# Side-chain replacements in a nanobody designed against the ribonuclease P protein

The target is the protein component of ribonuclease P from Actinomycetes.

Target sequence: MLPTENRLRRREDFATAVRRGRRAGRPLLVVHLRSGDTDPHVTGETVPPPRAGFVVSKAVGGAVVRTAVKRRLRHLVRDRLAQLPPGSLVVVRALPGAGDADHAQLARDLDAALQRLLGGGAR

Starting nanobody, numbered sequentially along the chain: QLQLVESGGGLVQAGGSLRLSCTASGSAWRMGWFRQGPGKEREFVAVITVDGGATYYVDSVKGRFTISRDNAKNTLYLQMNSLKSEDTAVYYCAAEPEYAGPDSEYWGKGTRVTVSS

The predicted pose of the binder on its target:
């Protein structure tokens, strides 16, 4: 379960991560990351912990399948929260095919996306 | 507003091959194929991303189907080999445009594939 302080809840924050963040697309999911430390001139304020949100389209499957995929993604992100920059907004969007994937396949796609976003530097 | 047009469907004998095409009216970062067999729900077949060509296939088509794309032509392909009767379906192209809003998937009207024994 994702801790309450790490949950992205507001629609505006989802939109910010998607439209103004960087993205990394994998076959089964896409990650949007809006880093809170992309501008050093904003450092010095109290910075909230990273927050993650999850989107699963209807094309992934029926309601039971979509709920299961979202839960699996929450668990995967929870285990990776230490990698996320403070103040960041993360949206993980499950794509068609994610409902047929096992846990390891989703983990590989998530890790590859995070490596690209965190290892590639800010722009 | 992204338009997708599939082609290449038809009647083919079991064990045969067929190549489907899907032309998009604009660029997409991810494209894929779905299919809907008689009396069945639509199911995922394969997907490819534009960067690096990363792919994923449903287990039932691995080793027989190959997804590919030509980015210069905005065209997606599905090479289907060793076709079986259970591959009979309407095949739909799906695409996710680079700058899509909340409604992120666009679909073609489909092309029919019939595999006879």
């Amino acid at each position: 379960m994702l801790p309450t302080e790490n949950r992205l809840r507001r629609r505006e924050d989802f939109a910010t991560a998607v439209r103004r963040g960087r993205r990394a697309g994998r076959p089964l999911l896409v990650v949007h990351l809006r880093s809170g430390d992309t501008d050093p001139h904003v450092t010095g304020e109290t910075v909230p912990p990273p927050r993650a949100g999850f989107v699963v389209s209807k094309a992934v499957g029926g309601a039971v399948v979509r709920t299961a995929v979202k839960r699996r993604l929450r668990h995967l992100v929870r285990d990776r929260l230490a990698q996320l920059p403070p103040g960041s907004l993360v949206v993980v969007r499950a794509l068609p095919g994610a409902g047929d994937a096992d846990h390891a396949q989703l983990a590989r796609d998530l890790d590859a996306a995070l490596q690209r976003l965190l290892g590639g530097g800010a722009r | 507003q992204l338009q997708l047009v599939e082609s290449g469907g038809g009647l083919v004998q079991a064990g045969g091959s067929l190549r489907l095409s899907c032309t998009a009216s604009g660029s997409a970062w991810r494209m894929g194929w779905f299919r809907q067999g008689p009396g069945k729900e639509r199911e995922f077949v394969a997907v490819i991303t534009v960067d690096g060509g990363a792919t994923y296939y449903v287990d039932s088509v691995k080793g027989r189907f190959t997804i590919s794309r030509d980015n210069a032509k905005n065209t997606l392909y599905l090479q289907m080999n060793s076709l079986k009767s259970e591959d009979t379906a309407v095949y739909y192209c799906a695409a996710e445009p680079e700058y899509a809003g909340p409604d992120s998937e666009y679909w073609g009207k489909g092309t029919r594939v019939t595999v006879s024994s």

All structures, and all judgements of whether a replacement strengthens, weakens or preserves binding, are computed rather than measured.

## 1. Glu96Met

The predicted consequence of Glu96Met is strengthened binding. In the starting design, binder Glu96 forms a salt bridge with Arg93 on a target strand. Methionine gives this up and rests against Leu95 in a target loop, while binder Glu105 loses its hydrogen bond to target Ser57. One inference is that holding a carboxylate near this partly nonpolar surface costs more in lost hydration than the salt bridge repays. The variant becomes the parent, the design on which the next round builds.

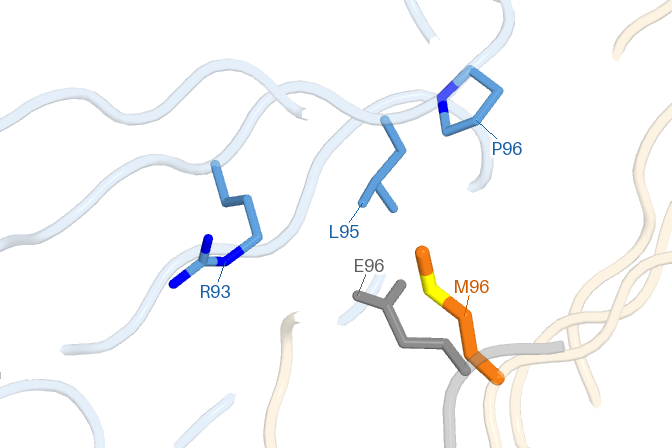
Glu96Met, with the old side chain in gray, the new one in orange, and target Arg93, Leu95 and Pro96 in blue. In every panel, a dashed line is a polar contact in that particular model; only those that persist from model to model count as bonds in the text.

## 2. Arg30Ser

In the Arg30Ser variant, predicted recognition of the target is far poorer than in the parent. Binder Arg30 bridges two target loops, hydrogen bonding to the backbone at Pro27 and Pro96 while lying against Leu95. Serine is probably too short to span this gap, although the variant cannot be placed reliably and its own contacts are unknown. Arg30 stays.

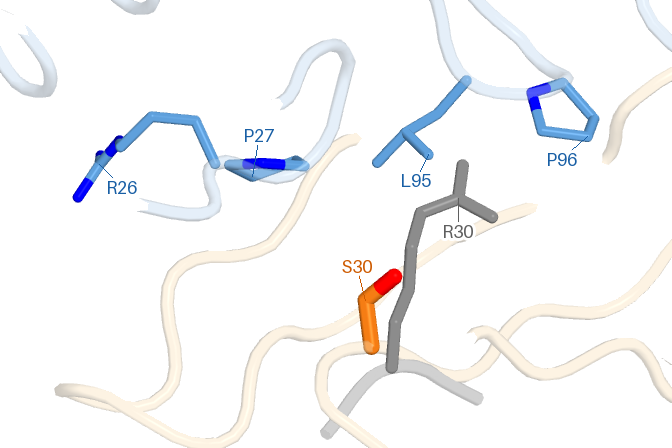
Arg30Ser, shown with target Arg26, Pro27, Leu95 and Pro96.

## 3. Arg30Val

The Arg30Val variant is assessed here, and its computed binding is far weaker than that of the parent. Valine could in principle supply nonpolar contact with target Leu95, but its short, branched side chain cannot donate hydrogen bonds to the loop backbones. No dependable complex emerges, and the parent is kept.

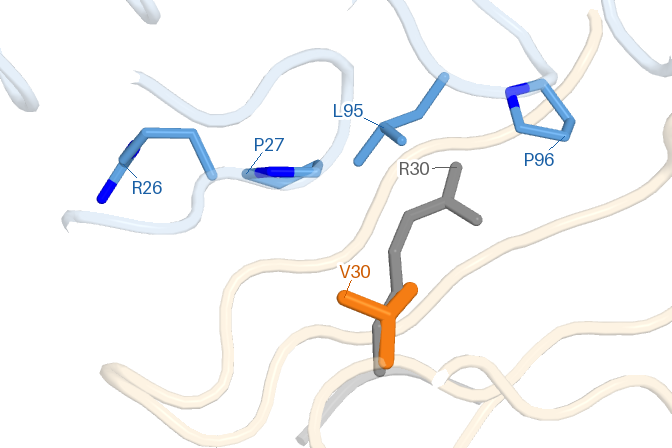
Arg30Val laid onto the earlier design's pose, beside target Arg26, Pro27, Leu95 and Pro96.

## 4. Arg30Lys

The Arg30Lys variant is predicted to bind much less strongly than the parent, and its position on the target is uncertain. Lysine retains the positive charge and much of the length of arginine, so charge alone appears insufficient. The likely requirement is the flat guanidinium group, whose spread of donors can reach the backbone at both target Pro27 and Pro96. The replacement is not carried forward.

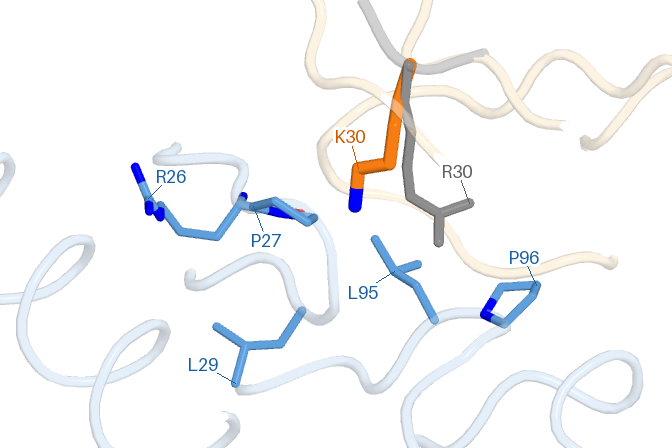
Arg30Lys superimposed on the earlier design's pose, with target Arg26, Pro27, Leu29, Leu95 and Pro96.

## 5. Pro102Ser

The modelled consequence of Pro102Ser is greatly weakened binding. In the parent, binder Pro102 sits against target Arg93. Serine removes the ring that makes this contact and frees the backbone of the nanobody's third hypervariable loop. Either loss could matter, and without a trustworthy model of the complex they cannot be separated. Proline is retained.

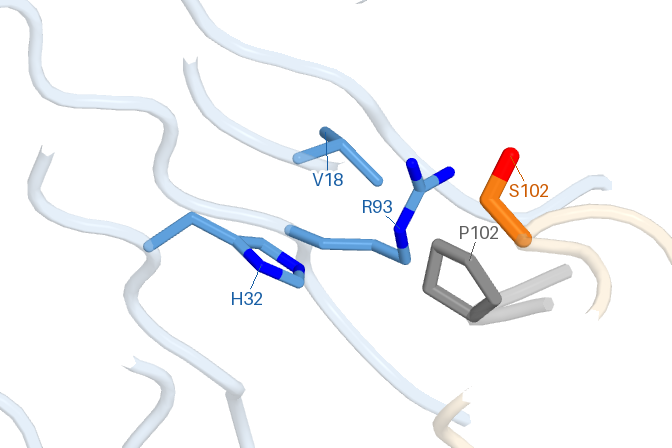
Pro102Ser laid onto the earlier design's pose, near target Val18, His32 and Arg93.

## 6. Glu105Trp

In the Glu105Trp variant, computed recognition is far poorer than in the parent. Binder Glu105 only grazes target Ala59 and Pro96, and the variant has no well-defined placement, so the contacts do not explain a loss of this size. The bulky indole may crowd the interface or disturb the binder's own loop. The parent is unchanged.

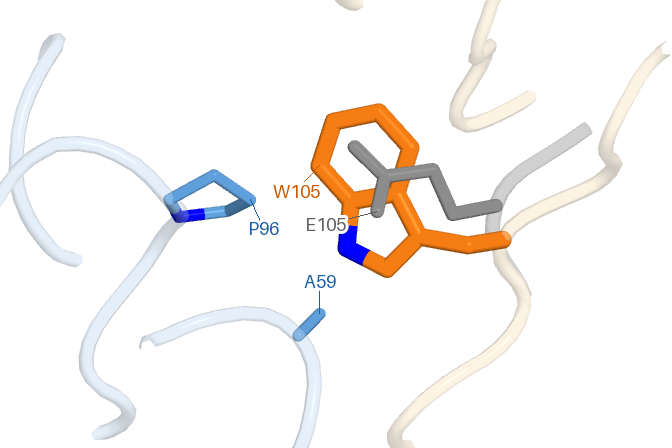
Glu105Trp, shown with target Ala59 and Pro96.

## 7. Arg30Met

This round assesses Arg30Met, whose predicted binding is far weaker than that of the parent. Methionine resembles the long aliphatic stem of arginine but lacks the head that bonds to the backbone of target Pro27 and Pro96. The variant finds no convincing orientation, which suggests that a flexible nonpolar chain beside target Leu95 is not enough. Arginine remains.

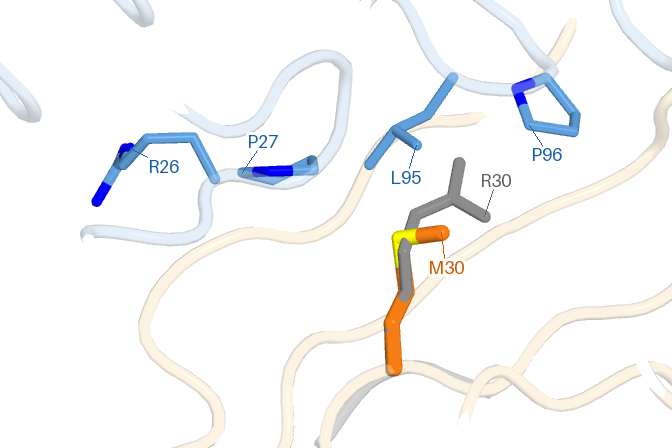
Arg30Met superimposed on the earlier design's pose, with target Arg26, Pro27, Leu95 and Pro96.

## 8. Tyr56Val

The Tyr56Val variant is expected to bind more strongly than the parent. Binder Tyr56 contacts target Leu28, Ala101 and the helical residue Gln105. Valine keeps Leu28 and Gln105 and exchanges Ala101 for the loop residue Pro27, a good match for a compact hydrophobic group.

Elsewhere, binder Phe44 leaves target Pro96 and gains both packing and a backbone hydrogen bond with target Asp100. Binder Asp59 also comes near target Asp102, a potentially repulsive pairing. The smaller side chain plausibly lets this face of the nanobody settle closer, with gains that outweigh the repulsion. The new parent carries Met96 and Val56.

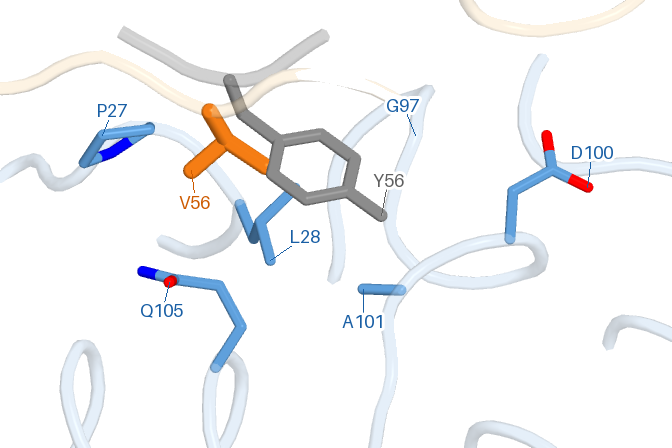
Tyr56Val among target Pro27, Leu28, Gly97, Asp100, Ala101 and Gln105.

## 9. Arg30Tyr

The predicted consequence of Arg30Tyr is sharply weakened binding. Tyrosine is large and can donate a hydrogen bond, but a hydroxyl on a rigid ring probably cannot reproduce arginine's bridge between target Pro27 and Pro96. The geometry of the complex is unresolved, and the parent stands.

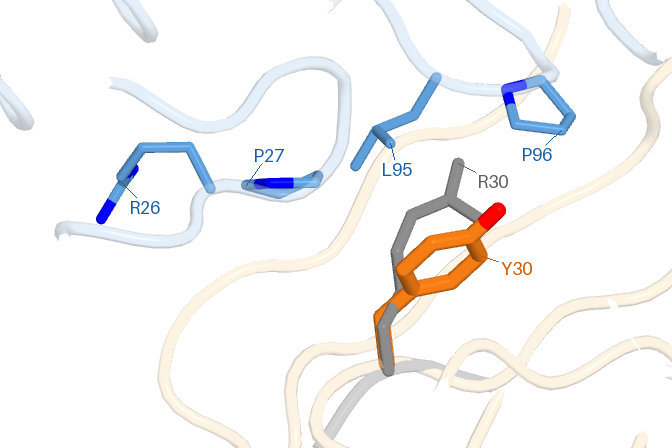
Arg30Tyr laid onto the earlier design's pose, beside target Arg26, Pro27, Leu95 and Pro96.

## 10. Val47Thr

In the Val47Thr variant, modelled recognition is far poorer than in the parent. Binder Val47 lies against target Pro27. Threonine has almost the same shape but substitutes a hydroxyl for a methyl group, so the likely penalty is a polar atom buried against the proline ring. No reliable structure is available to confirm this, and valine is kept.

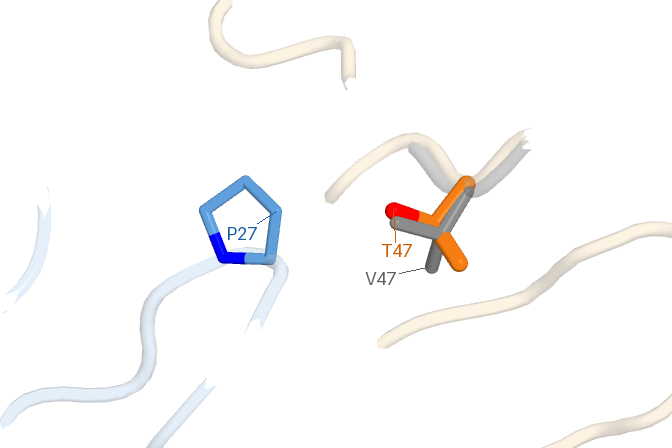
Val47Thr superimposed on the earlier design's pose, next to target Pro27.

## 11. Ala54Ile

The Ala54Ile variant is assessed here, and its computed binding is far weaker than that of the parent. Binder Ala54 also touches target Pro27. Isoleucine preserves the nonpolar character but adds branched bulk, and the variant cannot be positioned with confidence. There may be room for little more than a methyl group, or the binder's loop may not accept a β-branched residue. Alanine stays.

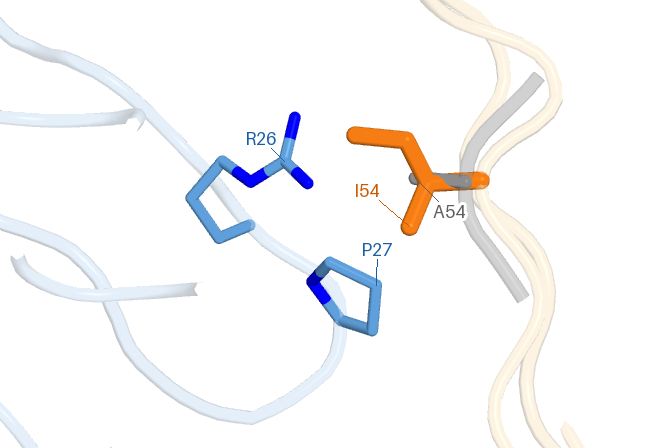
Ala54Ile laid onto the earlier design's pose, with target Arg26 and Pro27.

## 12. Arg30Ser

Made now in the parent containing Val56, the Arg30Ser variant is predicted to bind much less strongly than that parent. As in round 2, no credible complex results. The contacts gained with Val56 apparently cannot make up for arginine's hydrogen bonds to target Pro27 and Pro96, and the replacement is dropped.

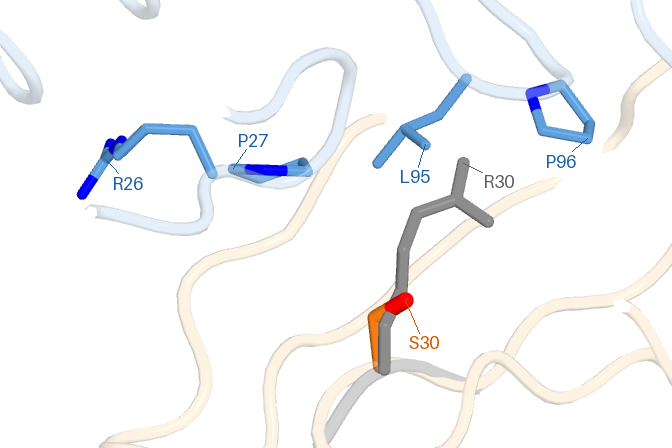
Arg30Ser in close-up with target Arg26, Pro27, Leu95 and Pro96.

## 13. Met96Ser

The computed consequence of Met96Ser is strengthened binding. Binder Met96 touches target Leu95, whereas serine makes no persistent contact with the target. Binder Trp29, meanwhile, gains a contact with target Arg26.

Serine thus ranks above methionine, which earlier ranks above glutamate, although both larger residues touch the target. A reading consistent with all three is that this position is best left uncharged and small, giving neighbouring side chains room to settle. The parent now carries Val56 and Ser96.

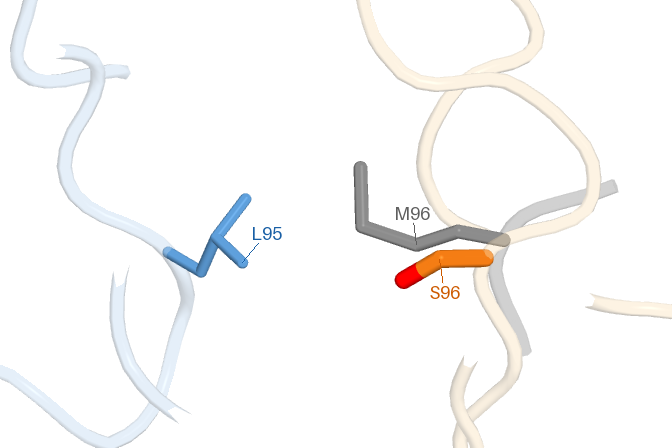
Met96Ser, shown with target Leu95.

## 14. Tyr99Thr

In the Tyr99Thr variant, predicted recognition is poorer than in the parent. Binder Tyr99 covers Arg23, Gly25 and Val30 on the target's strands, where glycine's lack of a side chain likely leaves space for a flat ring. Threonine keeps no lasting contact there. Binder Glu98 gains a backbone hydrogen bond to target Arg23, but this appears not to compensate, and tyrosine is retained.

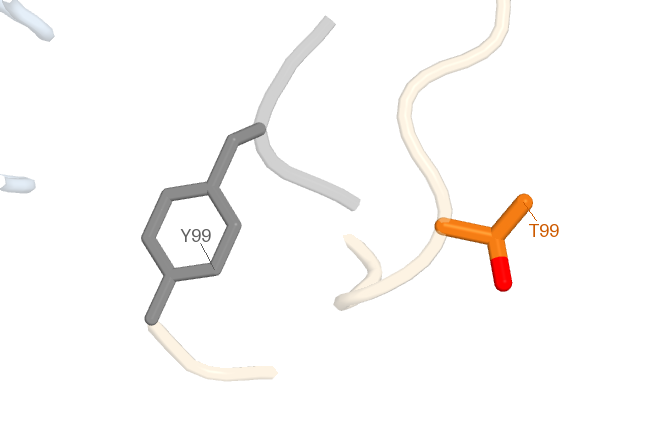
Tyr99Thr with the old binder laid onto the new pose and no target residue close enough to be drawn.

## 15. Tyr99Gln

This round assesses Tyr99Gln, whose modelled binding is weaker than that of the parent. Glutamine reaches farther than threonine, yet it too fails to hold contact with target Arg23, Gly25 or Val30. Together the two replacements suggest that this patch favors a broad aromatic face over a smaller polar group. The parent is kept.

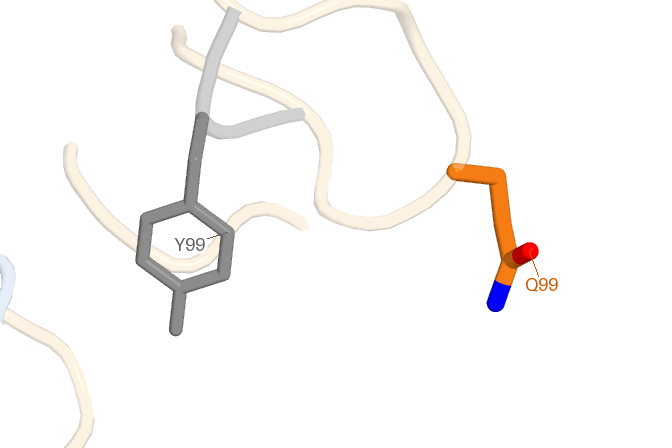
Tyr99Gln with the old binder superimposed on the new pose and no target residue near enough to appear.

## 16. Trp29Glu

The Trp29Glu variant is expected to bind much less strongly than the parent. Binder Trp29 spreads across target Gly25, Arg26, Val30 and Leu95. Glutamate might seem suited to the nearby target arginines, but the variant has no reliable bound arrangement. It probably loses the indole's wide packing surface while bringing a charge against nonpolar side chains. Tryptophan stays.

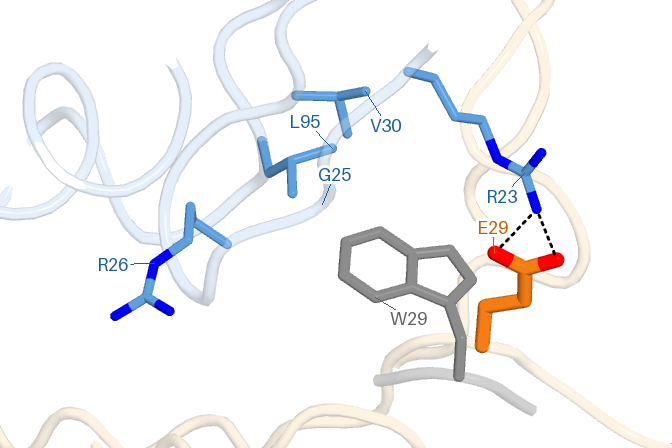
Trp29Glu among target Arg23, Gly25, Arg26, Val30 and Leu95.

## The preferred design and what the target favors

The best design of the series is that of round 13. It differs from the start by Tyr56Val and Glu96Ser, and its predicted binding is far stronger, with a confidently modelled interface.

Final sequence: QLQLVESGGGLVQAGGSLRLSCTASGSAWRMGWFRQGPGKEREFVAVITVDGGATVYVDSVKGRFTISRDNAKNTLYLQMNSLKSEDTAVYYCAASPEYAGPDSEYWGKGTRVTVSS

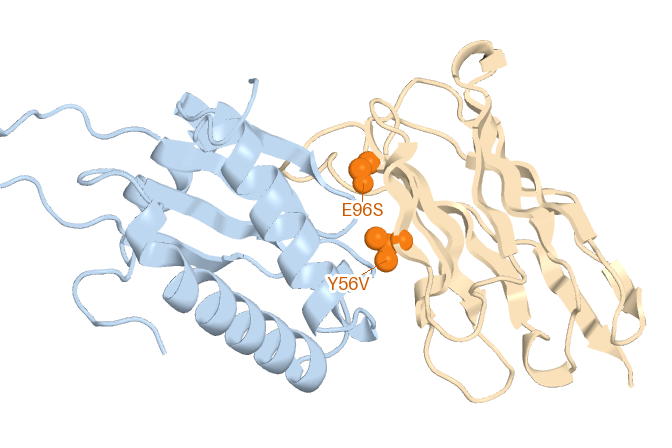
The whole final complex, with the target in pale blue, the binder in pale orange and the side chains that differ from the start as orange spheres.

The predictions favor a binder that grips the target loops bearing Pro27 and Pro96 together. Binder Arg30 links their backbones, and none of serine, valine, lysine, methionine or tyrosine substitutes for it. Alongside it, they favor large aromatic residues at binder positions 29 and 99, covering the strand surface around target Gly25 and Val30.

Around target Pro27, compact nonpolar side chains are preferred, as at binder Val47, Ala54 and Val56. Binder position 96 fares best with small, neutral serine, even without a direct contact, and binder Pro102 and Glu105 are each preferred to the one alternative tried. Binder Phe34, Phe44 and Trp107 line the target segment from Pro96 to Asp100, Thr49 meets target Arg26 and Pro27, and Tyr57 makes a backbone hydrogen bond to target Gln105, though no round tests these positions.

On the binder, the predictions argue against replacing Arg30, exchanging the rings at 29 or 99 for polar groups, adding polarity at 47, adding bulk at 54 or 105, and keeping a glutamate at 96 merely because it forms a salt bridge.